# Antibody Fv variants against a Streptococcus mutans RelE/ParE family toxin

Target, a type II toxin-antitoxin system toxin: MPMRFLRSMNYKVKFTQPAIDDLDDIYNYYETELSKLSADKVIKSLREATNLLTFSPEGGIDFNKRIGQEVIQGQSLKMFVAQQYLIFYIVVHSEVRIMRIISTKTNYMNELENLFKNFK

Starting Fv: VH: QVQLVQSGAEVKKPGASVKVSCKASGYPFTRYSIHWVRQAPGQGLEWMGRIYPQKGNTKYAPRLQDRVTMTRDTSTSTVYMELSSLRSEDTAVYYCARERRRGLEYWGQGTTVTVSS VL: DVVMTQSPLSLPVTLGQPASISCKSSQSLDNKYLPDDLNWFQQRPGQSPRRLIYEVSNRDSGVPDRFSGSGSGTDFTLKISRVEAEDVGVYYCMQGVQYPLTFGQGTRLEIK

Folding the sequences together gives this model.
Amino acid sequence: MPMRFLRSMNYKVKFTQPAIDDLDDIYNYYETELSKLSADKVIKSLREATNLLTFSPEGGIDFNKRIGQEVIQGQSLKMFVAQQYLIFYIVVHSEVRIMRIISTKTNYMNELENLFKNFK
Amino acid sequence: QVQLVQSGAEVKKPGASVKVSCKASGYPFTRYSIHWVRQAPGQGLEWMGRIYPQKGNTKYAPRLQDRVTMTRDTSTSTVYMELSSLRSEDTAVYYCARERRRGLEYWGQGTTVTVSS
Amino acid sequence: DVVMTQSPLSLPVTLGQPASISCKSSQSLDNKYLPDDLNWFQQRPGQSPRRLIYEVSNRDSGVPDRFSGSGSGTDFTLKISRVEAEDVGVYYCMQGVQYPLTFGQGTRLEIK
Repeated sequence: MPMRFLRSMNYKVKFTQPAIDDLDDIYNYYETELSKLSADKVIKSLREATNLLTFSPEGGIDFNKRIGQEVIQGQSLKMFVAQQYLIFYIVVHSEVRIMRIISTKTNYMNELENLFKNFK
Repeated sequence: QVQLVQSGAEVKKPGASVKVSCKASGYPFTRYSIHWVRQAPGQGLEWMGRIYPQKGNTKYAPRLQDRVTMTRDTSTSTVYMELSSLRSEDTAVYYCARERRRGLEYWGQGTTVTVSS
Repeated sequence: DVVMTQSPLSLPVTLGQPASISCKSSQSLDNKYLPDDLNWFQQRPGQSPRRLIYEVSNRDSGVPDRFSGSGSGTDFTLKISRVEAEDVGVYYCMQGVQYPLTFGQGTRLEIK
């Protein structure tokens, strides 16, 4: 195994409580509307997508720049898309913190203040 | 901290109904399913059903689906389980439990229901 | 329905000795997306059930490390490496793979 994996092992991905709650909401939605198997599949896919951030957290979209404001004061909020979900995160030291996981099908742009109020 | 506090013991006659409450606190009530599990004296555990408080969606055990109804009141963070047409074999301790990580993580204290003639 | 069968149903154990409880499902709990949804509960005398293990082998917070779970497919095991007096009670496995959720019959652990 080449030593180039050393760089990719520098970040630890952690979920905030709101992000954990978002995953629980997503699980319950798919479980109640489709099946336990469908819910398991979606959760696995989302966890795999966030695990990629252990290797390359800088590749996400700079969300503050995209919308022209700081959503969380003093934080560089980043975002990427996984399936039909937006994954919002920040990078602090060597840690990637998953802040929210939000459906692309919601009116999230009109709810930004409410979605991120618990981080102020 | 998570708490599930159930209503008190009930004594009922055959043919009556019973409604047991389970008040949740210490977590976002609408985000987690609440299950009901009963235990007859000296017997094992029997799953009765679950409710997802956000929409009030339910899933019931097929054996009980004709007699059980689960509801919730989001303003009081309370779920209810009602069992109708009671029989002596419905004598049991009834538990509510919160689902987390696909299992029944936290359980209420239980509610004894006795059905006797 | 998935039938969960525990053995033994009664388990007298000498204090400090290991204990092992088997749980077998009537159909595979294998899940290609997440770990098998197999849970273990402890019910001490006069108390509500308490979850010990979720997803086969993960201990809940506050559960002593002398408890461990293992298995896959249809065969699952709960082990207690050194039984203590506080371990007296009934142990249940439960599958969460499909509705209705179903429990094993219970294994009553006693100190002999």

The site was a largely helical surface, rich in acidic residues such as target D21, D24, D25, E31 and D40, with Y27, L37, K36 and K44 among them. Binder residues are marked heavy or light, and numbering is sequential along each chain. All structures and rankings here came from computation, and none was measured in an experiment. Each mutant was compared with the current lead, initially the starting Fv.

## Heavy R100->L / light Y99->H

Heavy R100 in CDR-H3 grazed target I20 and D24, while light Y99 in CDR-L3 hydrogen-bonded to target E31 and lay against E31 and K36. The mutant ranked lower and gave no reliable pose. Losing a positive charge near an acidic surface may have hurt, but the two effects could not be separated.

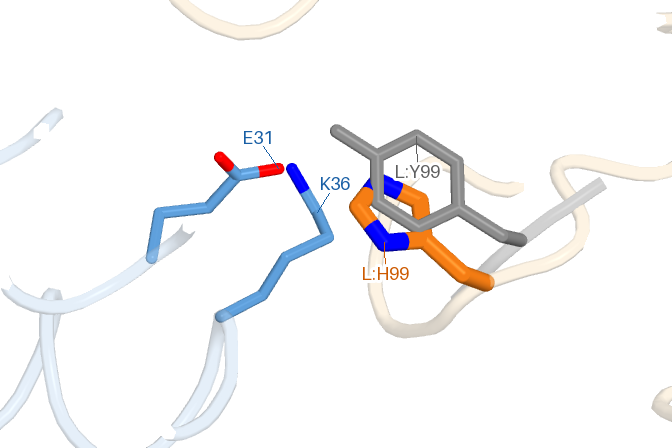
Light Y99->H beside target E31 and K36, with the old side chain gray, the new one orange and target residues blue. Each close-up shows one of several predicted models, with close polar atoms joined by dashes; the text counts only contacts that most of the models share.

## Light V97->Y

Light V97 in CDR-L3 made only marginal contact with target K36. The ranking was essentially unchanged, and valine stayed. Tyrosine engaged K36 just as faintly, suggesting that extra bulk had little to reach here.

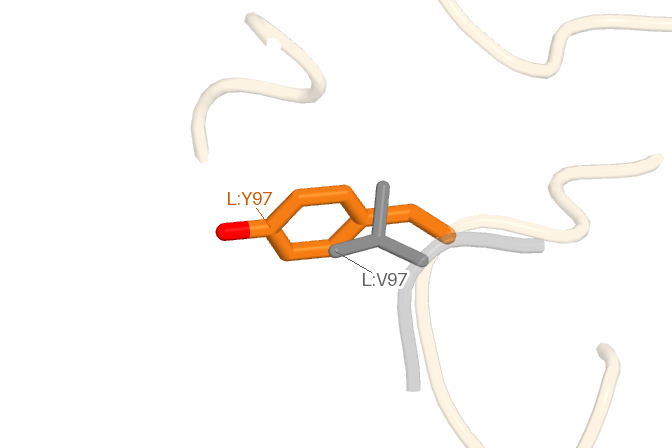
Light V97->Y, with no target residue near enough to be drawn.

## Light L34->P / light Y99->L

Light L34 in CDR-L1 rested against target D40 and K44, and light Y99 against target E31 and K36. This pair ranked far lower, with no dependable model of the complex. Proline may have distorted CDR-L1, although neither substitution was tested alone.

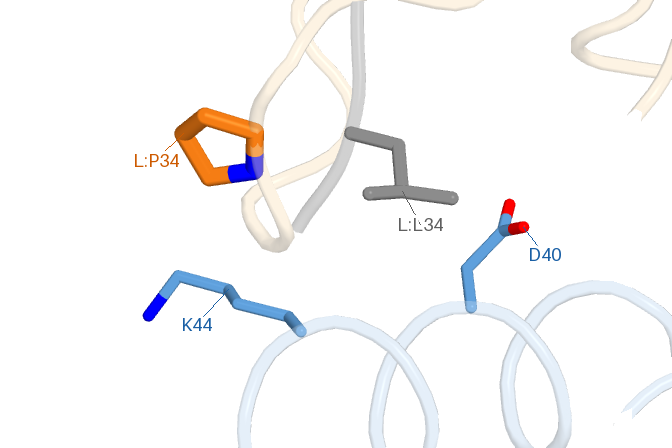
Light L34->P with target D40 and K44.

## Heavy R31->K

Heavy R31 in CDR-H1 formed salt bridges with target D21 and D25, packed against D25 and made a backbone hydrogen bond to N28. Lysine ranked lower, and its contacts were uncertain. Because the charge was conserved, arginine's reach and broad hydrogen-bonding group probably mattered.

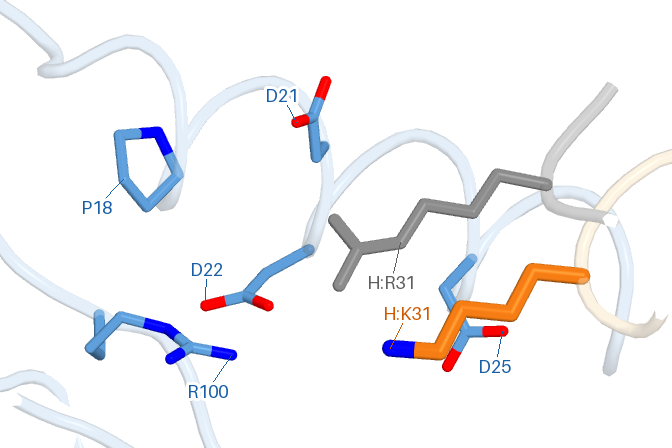
Heavy R31->K among target P18, D21, D22, D25 and R100.

## Light N31->K

Light N31 in CDR-L1 hydrogen-bonded to target D40. With lysine there, the design ranked far lower and could not be placed with confidence. A positive charge might seem suited to an aspartate, but this position likely needed a short polar side chain.

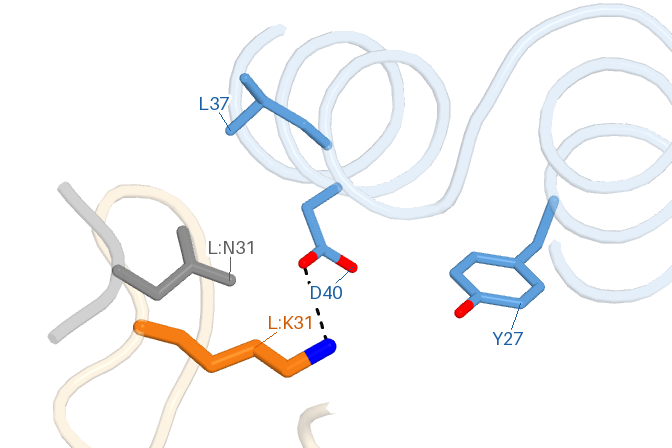
Light N31->K with target Y27, L37 and D40.

## Heavy Y52->E / heavy R102->P

Heavy Y52 in CDR-H2 lay on target N28 and T32. Heavy R102 in CDR-H3 packed against target Y27 and paired with D40. The mutant ranked far lower, leaving its pose unresolved. An acid facing an acidic surface, a lost salt bridge and a proline-constrained loop were all plausible causes.

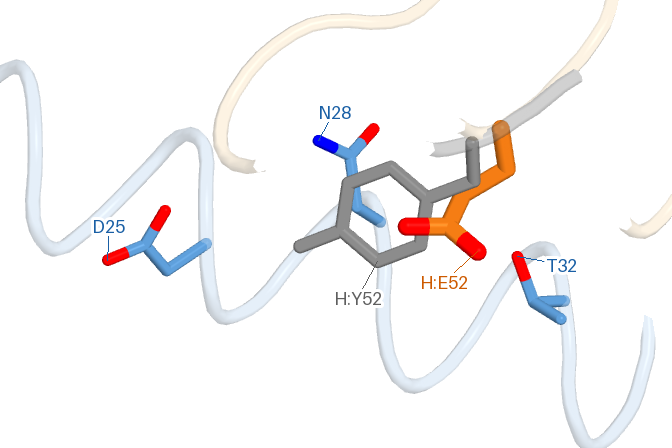
Heavy Y52->E with target D25, N28 and T32.

## Heavy S33->R

Heavy S33 in CDR-H1 had no consistent contact with the target. Arginine ranked lower. No trustworthy pose was available to explain why, though so large a side chain may have crowded the interface.

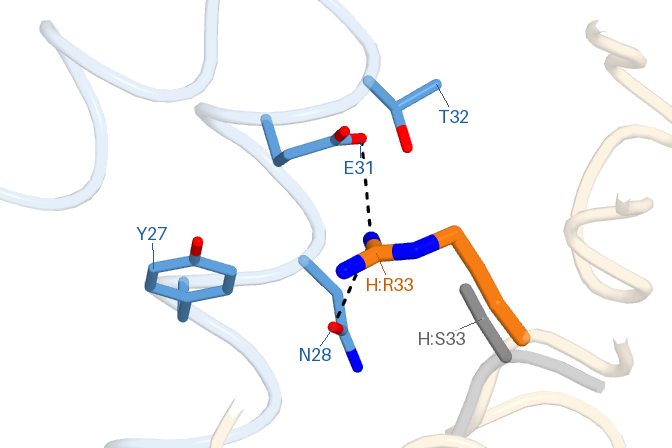
Heavy S33->R near target Y27, N28, E31 and T32.

## Heavy R31->K / heavy Y52->N

Heavy R31 bridged target D21 and D25, and heavy Y52 covered target N28 and T32. The combination ranked lower, with an uncertain binding geometry. Lysine alone had also lowered the ranking, so this revealed little about the asparagine.

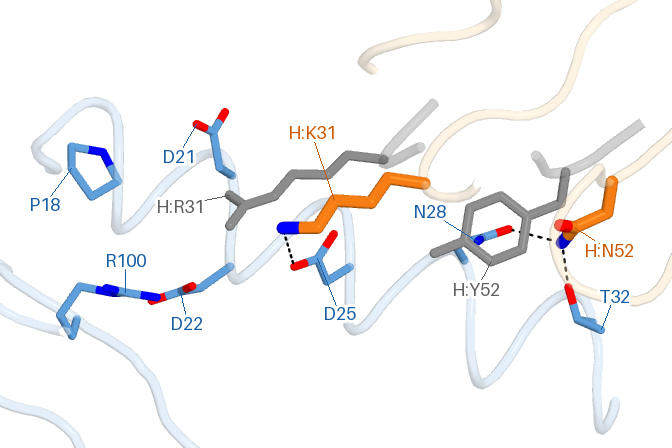
Heavy R31->K / heavy Y52->N with target residues including D21, D25, N28 and T32.

## Heavy R102->F / light N31->K

Both original residues engaged target D40, heavy R102 through a salt bridge and light N31 through a hydrogen bond. The arginine also lay against target Y27. This mutant ranked far lower and yielded no credible pose. Disrupted bonding to D40 was a likely cause, but light N31->K alone had produced a large drop, leaving the cost of phenylalanine unknown.

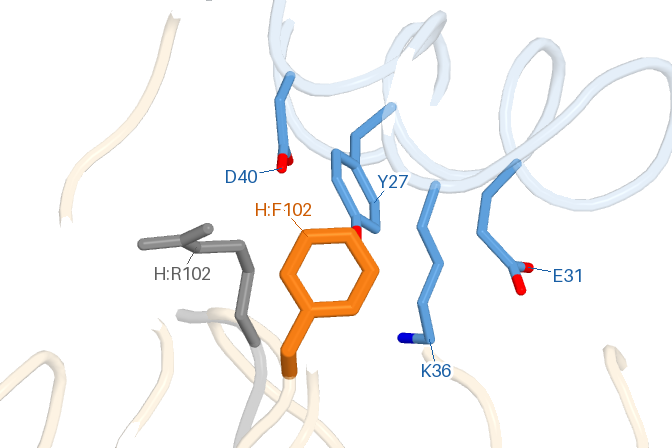
Heavy R102->F, with the mutant laid onto the earlier design's pose, near target Y27, E31, K36 and D40.

## Light V97->K / light Y99->D

Light V97 brushed target K36, while light Y99 packed against target E31 and K36 and hydrogen-bonded to E31. The pair ranked far higher and became the current lead.

Neither new residue held a steady target contact. Elsewhere, heavy Y52 gained packing and a hydrogen bond with target E31, while heavy R50 lost its salt bridge to that residue. Heavy R31 moved its packing from target D25 to D24 and lost its backbone bond to N28. These exchanges did not clearly explain so large a gain, though removing the tyrosine may have let the heavy loops settle differently.

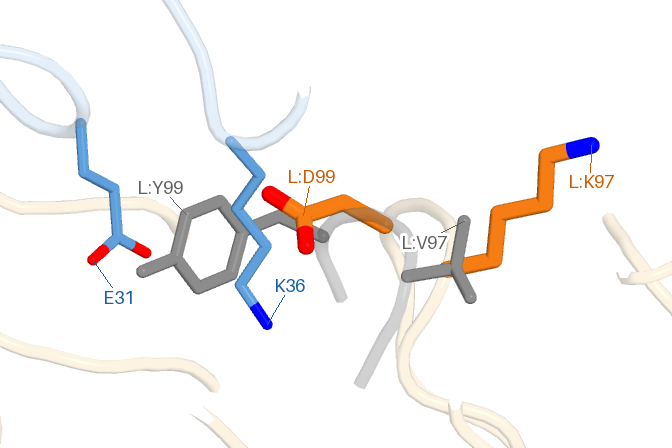
Light V97->K / light Y99->D with target E31 and K36.

## Heavy R101->N / light Y33->P

Heavy R101 in CDR-H3 paired with target D24 and leaned on Y27, close to the like charge of target R47. Light Y33 in CDR-L1 spread across target L37, D40, K41 and K44. The mutant ranked far lower than the current lead, and its placement was unreliable. Losing the salt bridge, the aromatic packing or the loop's shape could each have contributed.

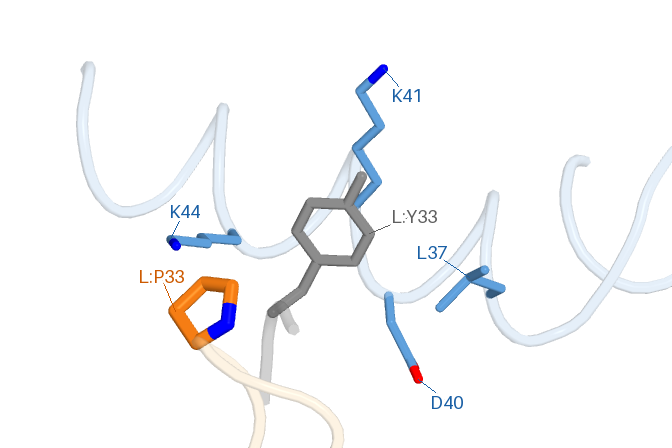
Light Y33->P, with the mutant laid onto the earlier design's pose, beside target L37, D40, K41 and K44.

## Heavy R31->K, revisited

In the current lead, heavy R31 formed salt bridges with target D21 and D25 and packed against D21 and D24. This time lysine ranked far lower, again without a settled pose. The repeat strengthened the inference that arginine spanned these carboxylates in a way lysine could not.

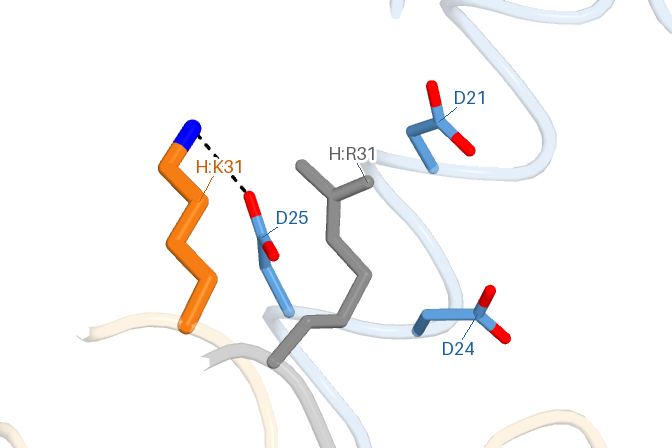
Heavy R31->K with target D21, D24 and D25.

## Heavy Y32->L

Heavy Y32 in CDR-H1 lay against target D24 and hydrogen-bonded to it. Leucine ranked higher and was carried forward.

It kept the packing without the hydrogen bond, and the pose shifted. Heavy R31 left target D21 and D24, gained a salt bridge with D22 and packing on D25, and approached the like charge of target R100. The smaller side chain may have allowed a better overall fit.

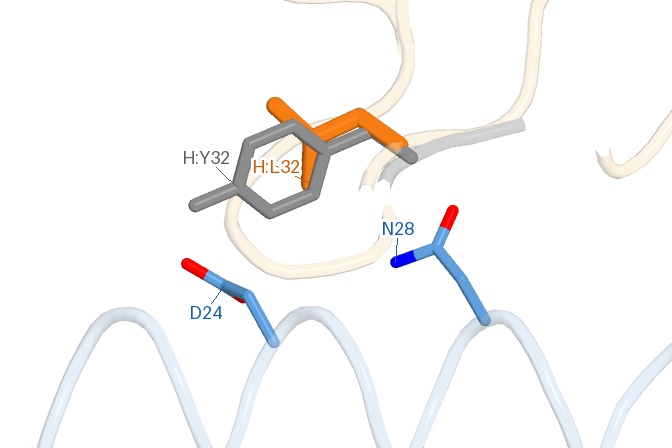
Heavy Y32->L, with the old binder laid onto the new pose, near target D24 and N28.

## Heavy Q54->R / heavy N57->L

In CDR-H2, heavy Q54 had no persistent target contact, while heavy N57 touched target T32 and hydrogen-bonded to E33. Ranking higher, this mutant took over as the current lead.

Heavy R54 formed a salt bridge with target D25, and heavy L57 packed across target Y29, T32 and E33. Heavy K55 lost its salt bridge to target E33. The new charge pair and wider nonpolar contact probably outweighed the lost bonds, although their separate shares were unknown.

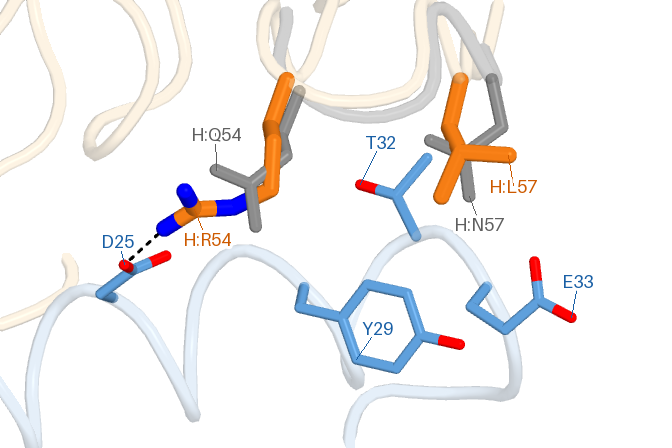
Heavy Q54->R / heavy N57->L with target D25, Y29, T32 and E33.

## Light L101->I

Light L101 in CDR-L3 only just reached target K36. Isoleucine ranked about level and was not kept. Its contact was equally slight, consistent with a peripheral position indifferent to side-chain branching.

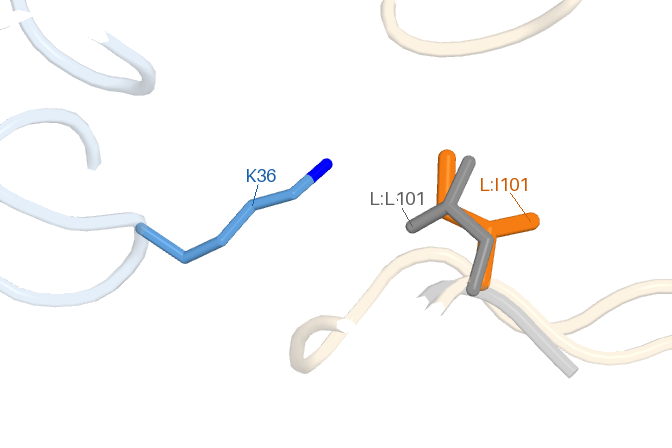
Light L101->I with target K36.

## Heavy S33->N / light D99->S

Heavy S33 now hydrogen-bonded to target N28 through both backbone and side chain, and light D99 skimmed target E31 and K36. The ranking hardly moved, so the current lead stood.

Heavy N33 kept a hydrogen bond to target N28, and light S99 grazed target K36. In a shifted pose, heavy R31 traded target D22 and D25 for packing on Q17, while heavy Y52 gained contact with target D24 and a bond to the D25 backbone. Gains and losses may have balanced out.

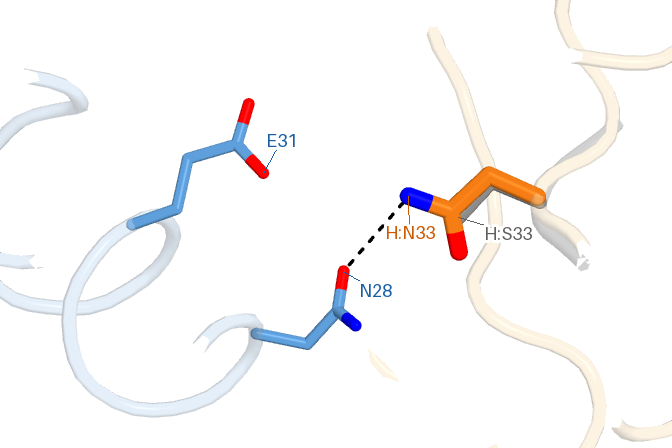
Heavy S33->N, with the old binder laid onto the new pose, beside target N28 and E31.

## Light D99->Y

Light D99 had only glancing contact with target E31 and K36. Restoring the starting tyrosine ranked lower, and aspartate was retained.

Tyrosine recovered its hydrogen bond to target E31 and its packing on E31 and K36, but the pose moved. Heavy R31 lost target D22 and D25 and met Q17, while heavy Y52 gained packing on target D24 and D25. A similar shift had cost the previous mutant nothing evident, so it could not be the whole explanation. The ring's bulk may have compromised the wider fit despite its local contacts.

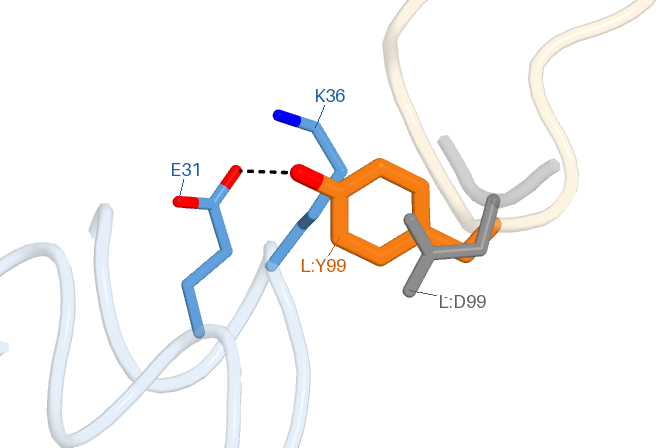
Light D99->Y with target E31 and K36.

## Heavy Y32->L / heavy Q54->R / heavy N57->L / light V97->K / light Y99->D

The best design carried these five substitutions. It ranked far higher than the start, and its interface was predicted with confidence.

Final Fv: VH: QVQLVQSGAEVKKPGASVKVSCKASGYPFTRLSIHWVRQAPGQGLEWMGRIYPRKGLTKYAPRLQDRVTMTRDTSTSTVYMELSSLRSEDTAVYYCARERRRGLEYWGQGTTVTVSS VL: DVVMTQSPLSLPVTLGQPASISCKSSQSLDNKYLPDDLNWFQQRPGQSPRRLIYEVSNRDSGVPDRFSGSGSGTDFTLKISRVEAEDVGVYYCMQGKQDPLTFGQGTRLEIK

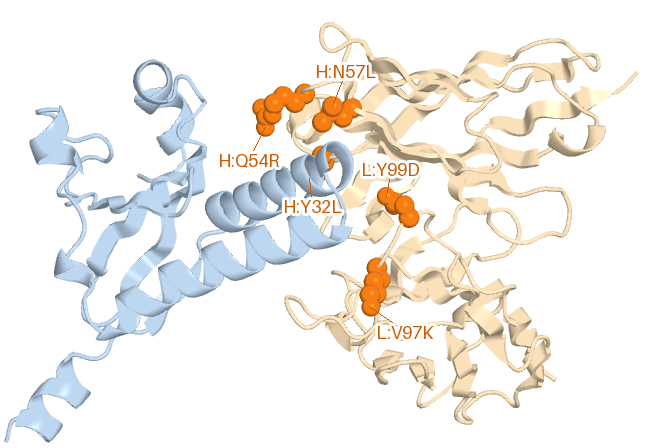
The whole final complex, with the target pale blue, the binder pale orange and side chains that differ from the start as orange spheres.

The predictions favored heavy-chain arginines along the target's acidic surface. In the final model, heavy R31 paired with target D22 and D25, heavy R50 with E31, heavy R54 with D25, heavy R100 with D21, heavy R101 with D24 and heavy R102 with D40. The evidence was firmest at heavy 31, where lysine ranked lower in both backgrounds.

Around those charges, the favored design used aromatic and aliphatic packing: heavy Y52 and L57 around target Y29, light Y33 across target L37, D40, K41 and K44, and light L34 against target Y27, D40 and I43. Short polar side chains suited light 31, facing target D40, and heavy 33, facing target N28. Leucine at heavy 32 and aspartate at light 99 each outranked tyrosine, although the charge at light 99 was not shown to be necessary.

For predicted binding, the choices to avoid were lysine at heavy 31 or light 31, arginine at heavy 33 and tyrosine at light 99. Proline in the contacting stretches of CDR-L1 and CDR-H3 also looked unfavorable, though it was only ever tested alongside another substitution.